Target, a YubB ferredoxin-like domain-containing protein from Bacteroidota: MADWCYNNVLFEGEYLLILQIKELFVLMAEKEKQEKKGQLPDWIKADEGYFFDICWDECDTLTYQTKYRPNINRLAEIANEYDCHFECQYEELANGRYGKATYIEGIFEHIYLEAKDFQKIHFDENTDQYHFEGETYESQNDLLEMMLERKITGLMNNNQNPPS

Starting minibinder, 81 residues: DEEELRRIAAAALRQLADLLDRGDDEDLVQDNIIVLLFAYRKRSGNDEDAVRAALASVFDEEAQEYLFNVVFNGADARRRR

This is the structural model for those sequences.
Amino acid sequence: MADWCYNNVLFEGEYLLILQIKELFVLMAEKEKQEKKGQLPDWIKADEGYFFDICWDECDTLTYQTKYRPNINRLAEIANEYDCHFECQYEELANGRYGKATYIEGIFEHIYLEAKDFQKIHFDENTDQYHFEGETYESQNDLLEMMLERKITGLMNNNQNPPS
Amino acid sequence: DEEELRRIAAAALRQLADLLDRGDDEDLVQDNIIVLLFAYRKRSGNDEDAVRAALASVFDEEAQEYLFNVVFNGADARRRR
Repeated sequence: MADWCYNNVLFEGEYLLILQIKELFVLMAEKEKQEKKGQLPDWIKADEGYFFDICWDECDTLTYQTKYRPNINRLAEIANEYDCHFECQYEELANGRYGKATYIEGIFEHIYLEAKDFQKIHFDENTDQYHFEGETYESQNDLLEMMLERKITGLMNNNQNPPS
Repeated sequence: DEEELRRIAAAALRQLADLLDRGDDEDLVQDNIIVLLFAYRKRSGNDEDAVRAALASVFDEEAQEYLFNVVFNGADARRRR
């Protein structure tokens, strides 16, 4: 029924502001444990985009799960509140979600693999290998990362072309 | 310059509105619209009139009020009449 999307987030900005964001998520993780439900910052007025399984690790990477899709709008609200930036990578491979969103100095970019991209991948059950464009891959994540990087590079090249 | 910034934001909003009309992954596309508006709000210096102008070039009046309230007043602001 609900599909869990895994999110990996790095906030960047002034050190003391990042520390405040860390404290926010540490408190949300504690509250999640006590209440056994998804969390939002108290000052966000929303009924979706809750954070589940919240962990701020020793490398200062925030990881959490969301239902169905990444909660990039909640991340943007937090980034605006603390005047910080974020990079979010997310995946839900069973239902074809793999992407990256950045929110830096008021510039939002979100690149992700679509259904048509996933349809180009063929998994061979006999060899446990993924086939894409005549090549084989043992790691699905390595393949998806390469596909995403190509899509990002292609969009950067298009943005450099003058519009007609 | 403020007019060019508004034109860039409006063009990006139109592209996302066209994607909404196609019906693929509507919830994610709507999220992208909201985040783009948060980004524009930030670059405009929280300029309510600038955000309203960008919205007016793309969305009908009902959608404008909903999106404006999400961006400036939070997700629950649309519950007002």

The binder's second helix lies across a target patch that includes Ile72, Asn73, Ala76, Tyr103, Phe108 and His110. Salt bridges flank it: binder Asp25 pairs with target Arg97, binder Asp27 and Asp31 with target Arg69, and binder Lys42 with target Asp83.

All structures and binding verdicts here come from computation, not experiment. Each variant makes swaps in the parent, the best binder so far, and is compared with it.

## Variant 1

D31T/K42F is expected to reduce affinity sharply. Thr31 still touches target Ile72 and Asn73 but cannot pair with Arg69, while Phe42 trades the bridge to target Asp83 for packing against Glu105 and Gly106. Losing both charge pairs probably outweighs the new packing.

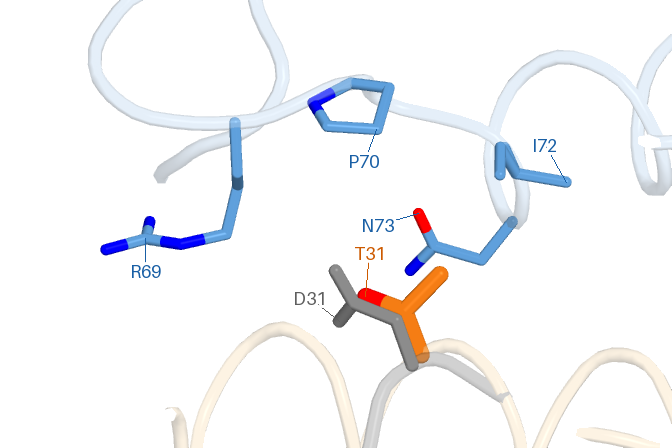
D31T beside target Arg69, Ile72 and Asn73, with the old side chain gray, the new one orange and target residues blue. Throughout, dashed lines are the polar contacts of just the one model drawn; the text goes by what most predictions agree on, which may be fewer bonds.

## Variant 2

L36Q/G74H is more likely to bind, by the model, and becomes the parent. Gln36 rests against target Phe108, which leucine only grazed. In the binder's tail loop, His74 reaches target Trp43, hydrogen-bonds to Glu77 and pairs backbones with Lys45. Binder Asp76 also gains a backbone bond to target Asp47, suggesting that the tail becomes a second anchor, though either swap could supply the gain.

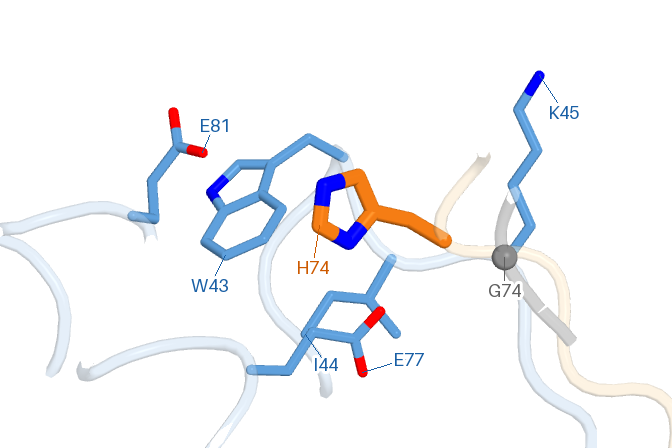
G74H near target Trp43, Lys45 and Glu77.

## Variant 3

V35A/H74G leaves predicted affinity about level, so the parent stays. Val35 touched target Ile72, Asn73, Ala76, Tyr103 and Phe108; alanine keeps only Phe108, and Gly74 holds nothing steadily. New contacts, including a hydrogen bond from binder Gln36 to the target's Phe108 backbone, may compensate.

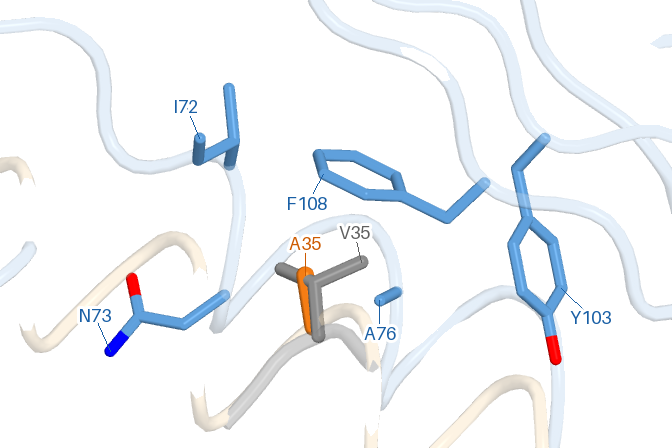
V35A among target Ile72, Ala76, Tyr103 and Phe108.

## Variant 4

With D25F/Q36V, the model finds binding much less likely. Phe25 lies against target Arg97 but lacks the charge for a salt bridge, whereas Val36 preserves contact with target Phe108. The missing bridge is the more visible explanation, although β-branched valine also suits a helix less well.

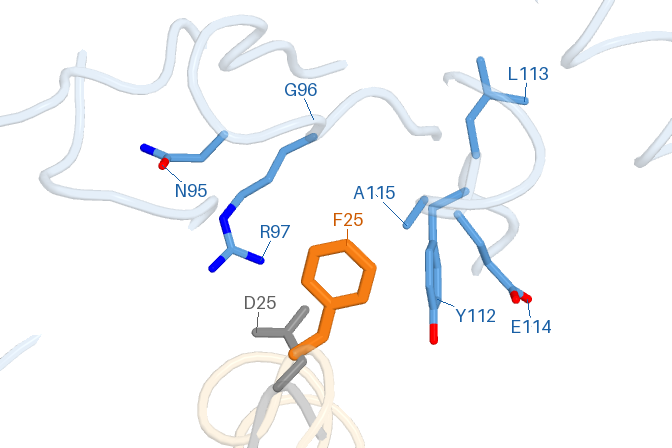
D25F near target Arg97, Tyr112 and Glu114.

## Variant 5

A large drop in affinity is expected from L28G/H74F. Glycine removes the leucine that covered target Pro70, His110 and Tyr112. Phe74 still touches target Glu77 but has no ring nitrogen to hydrogen-bond with it, and the links to Trp43 and Lys45 vanish. Both regions plausibly suffer.

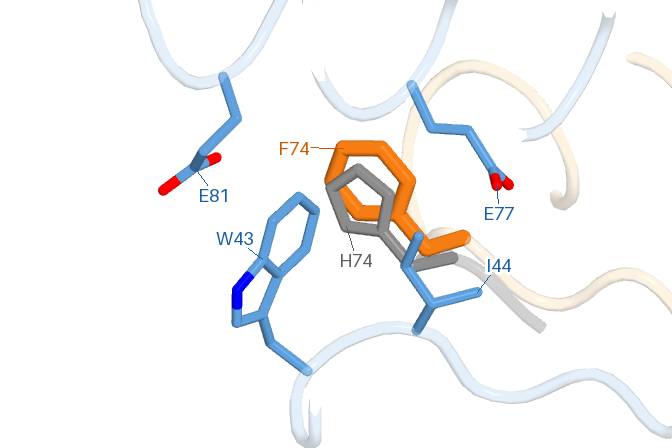
H74F beside target Trp43 and Glu77.

## Variant 6

V35P/Y40L is far less likely to bind, by the model. Pro35 loses target Ile72 and Tyr103, and the binder shifts position. Binder residue 40 has no lasting target contact either way. Proline probably distorts the interface helix, since it cannot donate a backbone hydrogen bond, but Leu40 could also affect the fold.

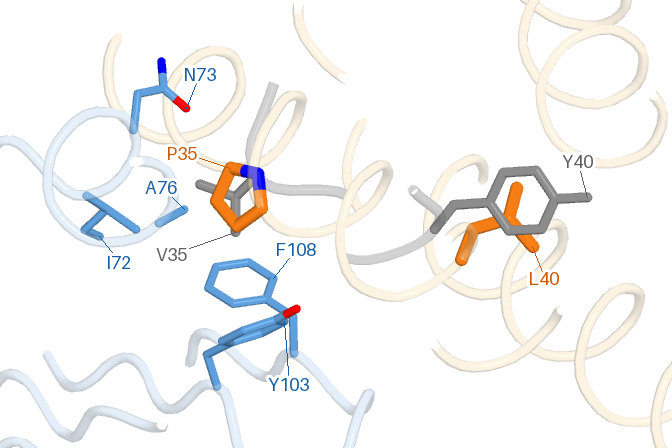
V35P/Y40L with target Asn73, Ala76 and Phe108.

## Variant 7

D31G/I34A is expected to reduce affinity greatly. In the parent, Asp31 pairs with target Arg69, and both swapped residues touch target Asn73. The model cannot place this variant reliably, so its contacts are unknown; lost charge, lost bulk and glycine's flexibility are all possible causes.

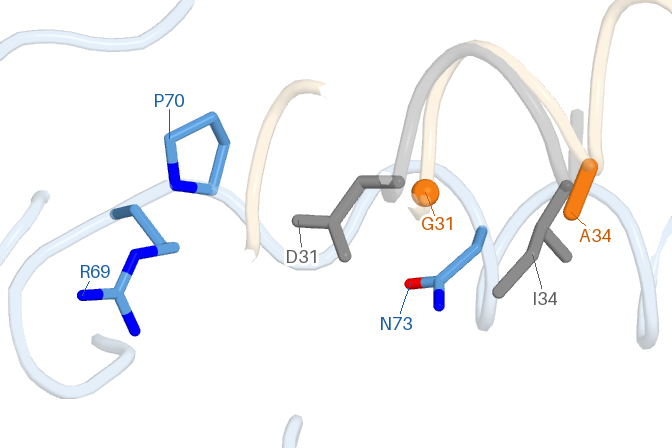
D31G/I34A with target Arg69, Pro70 and Asn73.

## Variant 8

The model rates L19E/H74N less likely to bind. Glu19, on the binder's first helix, merely brushes target Tyr112, where leucine had no stable contact. Asn74 gives up histidine's hold on target Trp43, Lys45 and Glu77, suggesting that polarity alone does not reproduce the ring's fit.

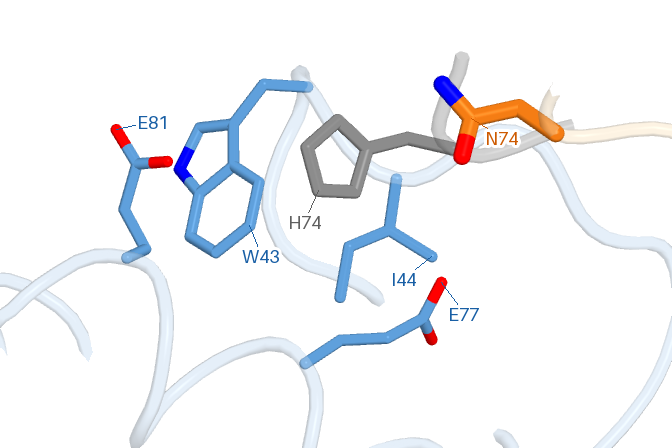
H74N near target Trp43 and Glu77.

## Variant 9

Predicted affinity falls steeply with D27Q/D76I. Gln27 stays against target Arg69 without the salt bridge. Asp76 had paired with target Arg74 and bonded to the backbones of Lys45 and Asp47, and isoleucine keeps none of this. Each swap takes an acid away from an arginine, so either may be costly.

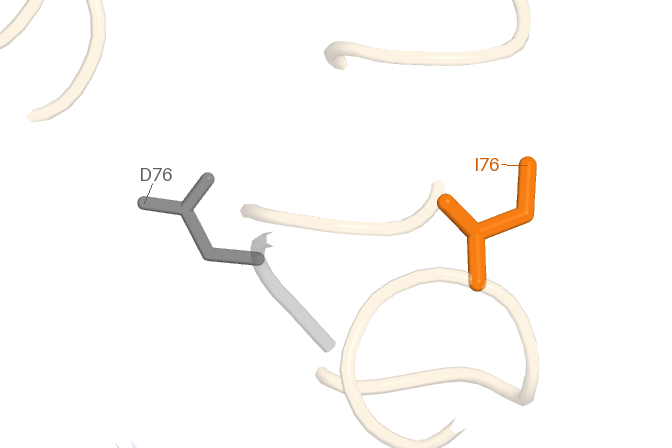
D76I, with the old binder laid onto the new pose and no target residue close enough to draw.

## Variant 10

F38K/D76H makes binding much less likely in the model. Phe38 had packed against target Ala76 and Glu77; lysine forms a salt bridge with Glu77 but also approaches the target's positive Arg74. His76 loses aspartate's contacts and the binder moves. The new charge pair apparently cannot cover these losses.

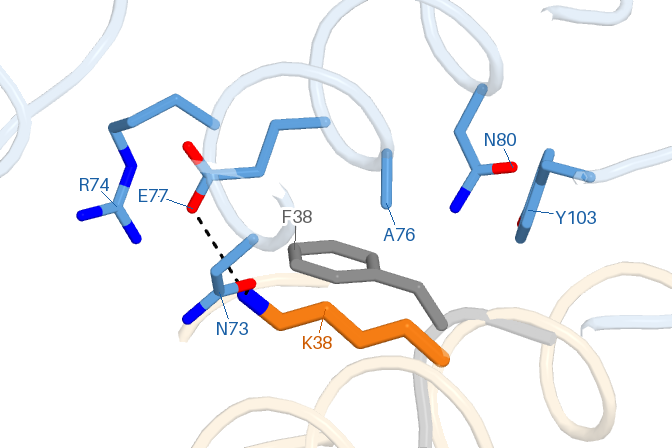
F38K among target Asn73, Arg74 and Glu77.

## Variant 11

L28V/F38L is expected to reduce affinity. The shorter Val28 no longer sits firmly on target Pro70, His110 and Tyr112. Leu38 retains phenylalanine's contacts with target Ala76, Glu77, Asn80 and Tyr103, which points to binder position 28 as the likelier cause.

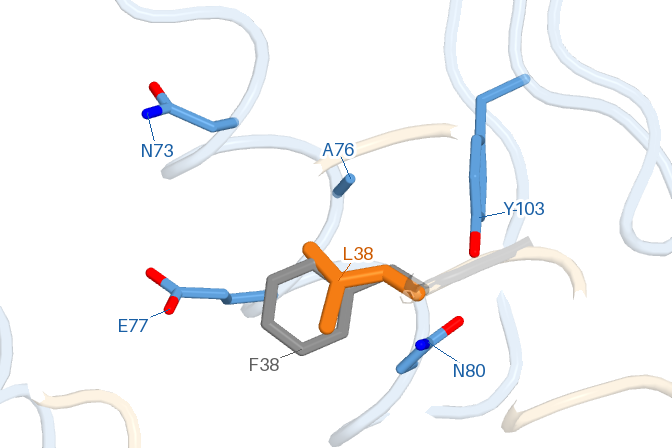
F38L beside target Ala76, Glu77 and Tyr103.

## Variant 12

F38L/R79E is less likely to bind, by the model. Here Leu38 keeps only a backbone hydrogen bond with target Asn80, and Glu79 loses arginine's faint contact with target Asp47. The binder shifts, and its Asp27 no longer bridges to target Arg69. An added acid near the target's Asp47 and Glu48 may be unwelcome.

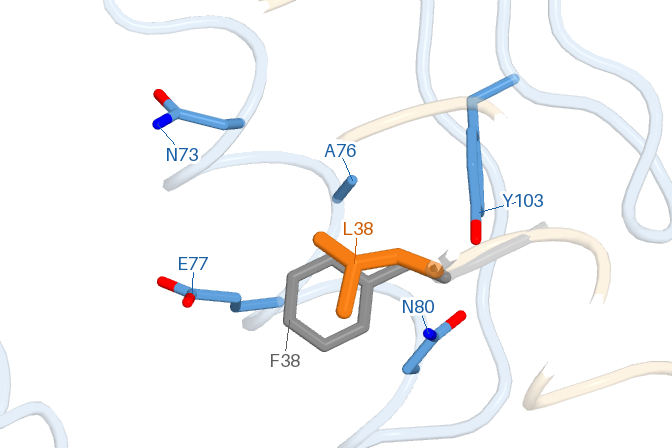
F38L near target Ala76, Asn80 and Tyr103.

## Variant 13

For L28R/D31E, the expected loss of affinity is large. Arg28 still reaches target His110 and Tyr112 but brings positive charge close to Arg97. Glu31 hydrogen-bonds to the target backbone at Ile72 and Asn73 instead of pairing with Arg69, so side-chain length may matter alongside charge.

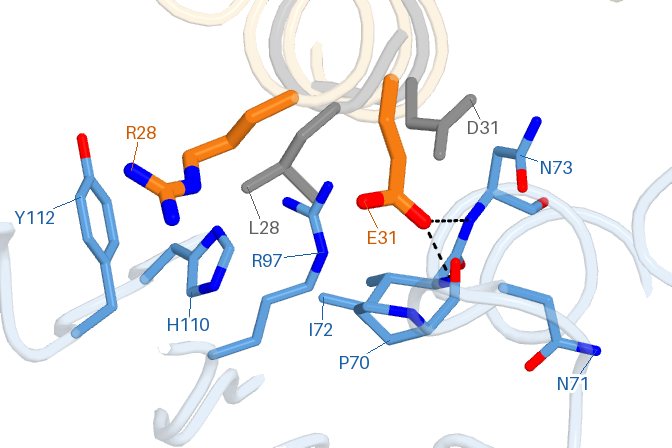
L28R/D31E with target Ile72, Asn73, Arg97 and His110.

## Variant 14

D76F/R78Q is expected to reduce affinity severely. Phe76 keeps only the contact with target Ala46, losing the Arg74 bridge and the backbone bonds. Gln78 drops arginine's links to target Asp47 and Glu48. This polar edge of the target seems to need complementary charges.

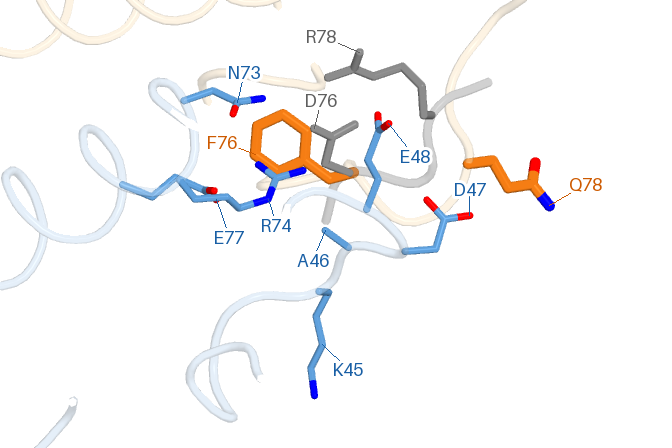
D76F/R78Q near target Ala46, Asp47, Glu48 and Arg74.

## Variant 15

By the model, I34A/R43Y is much less likely to bind. Ala34 scarcely reaches target Asn73, where isoleucine packed, while Tyr43 adds target Glu105 to the existing Gly106 contact. The binder repositions and its Asp27 loses the bridge to target Arg69. The contacts do not reveal which swap drives the move.

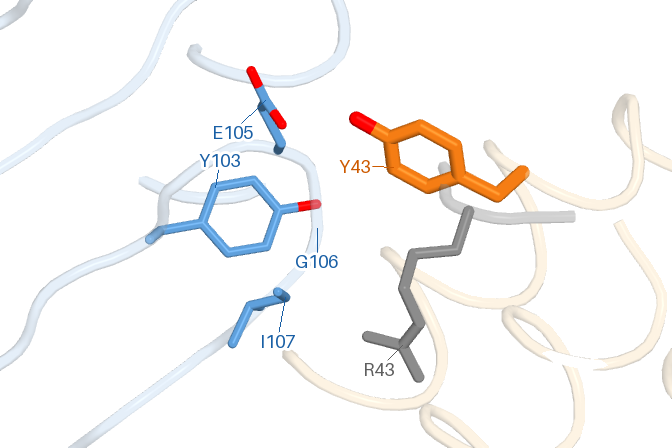
R43Y beside target Glu105 and Gly106.

## Variant 16

V35A/A39G is expected to enhance affinity and becomes the parent. Of valine's target partners, Ala35 keeps only Phe108, and Gly39 just skims target Tyr103 and Gly106, where alanine packed. These losses do not explain the gain. Smaller side chains may let the helix settle better: binder Asp31 regains target Ile72, and binder Gln36 hydrogen-bonds to the target's Phe108 backbone.

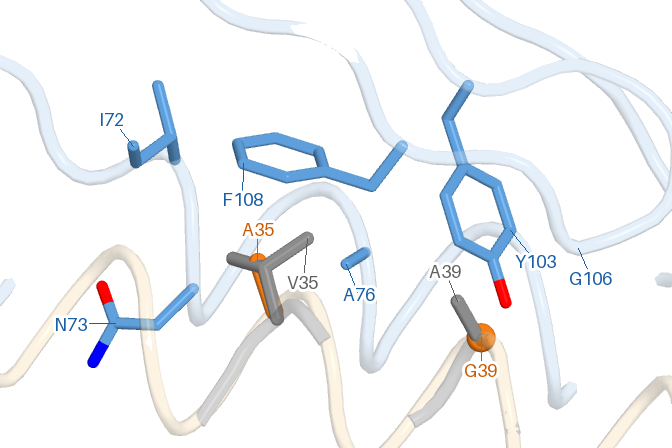
V35A/A39G facing target Tyr103, Gly106 and Phe108.

## Variant 17

N32E/F38L is about as likely to bind as the parent, by the model, and is not kept. Like asparagine, Glu32 lies against target Phe108 and hydrogen-bonds to His110. Leu38 preserves most of phenylalanine's contacts, including target Ala76 and Glu77, which fits the unchanged outcome.

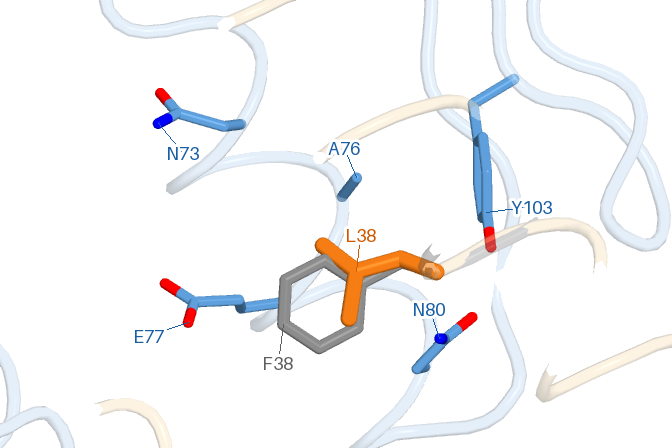
F38L with target Ala76, Glu77 and Asn80.

## What the predictions favor

The best design is variant 16, which carries V35A/L36Q/A39G/G74H and is predicted to bind far better than the start: DEEELRRIAAAALRQLADLLDRGDDEDLVQDNIIAQLFGYRKRSGNDEDAVRAALASVFDEEAQEYLFNVVFNHADARRRR

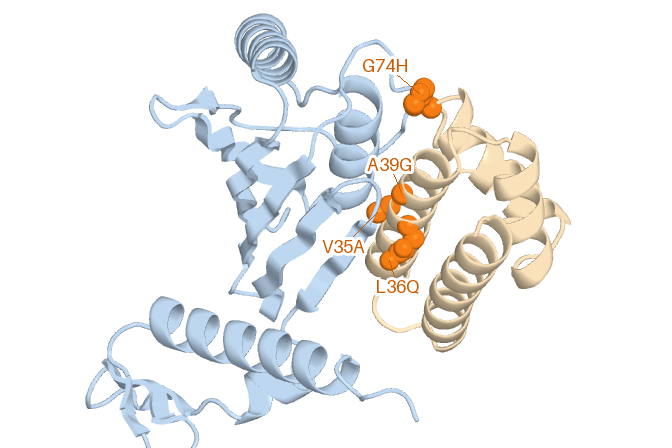
The final complex, with the target pale blue, the binder pale orange and side chains that differ from the start as orange spheres.

The predictions favor a helix on the target's Tyr103, Phe108 and His110 surface, supported by a polar tail. Because swaps came in pairs, preferences at single positions are inferences.

In and just before the helix, binder Asp25, Asp27 and Asp31 supply acids for target Arg97 and Arg69, while binder Leu28 and Ile34 supply hydrophobic reach. Binder position 32 accepts asparagine or glutamate to hydrogen-bond with target His110, and position 38 suits phenylalanine, with leucine tolerated in one pairing. Small residues at 35 and 39 work together, alongside Gln36 against target Phe108 and Lys42 opposite target Asp83.

In the tail, the model favors His74 against target Trp43 and Glu77, Asp76 opposite target Arg74, and Arg78 opposite target Glu48. It disfavors variants that replace binder Asp31 or Asp76, shorten Leu28 or Ile34, put proline in the interface helix, bring new positive charge beside target arginines, or trade salt bridges for hydrophobic bulk.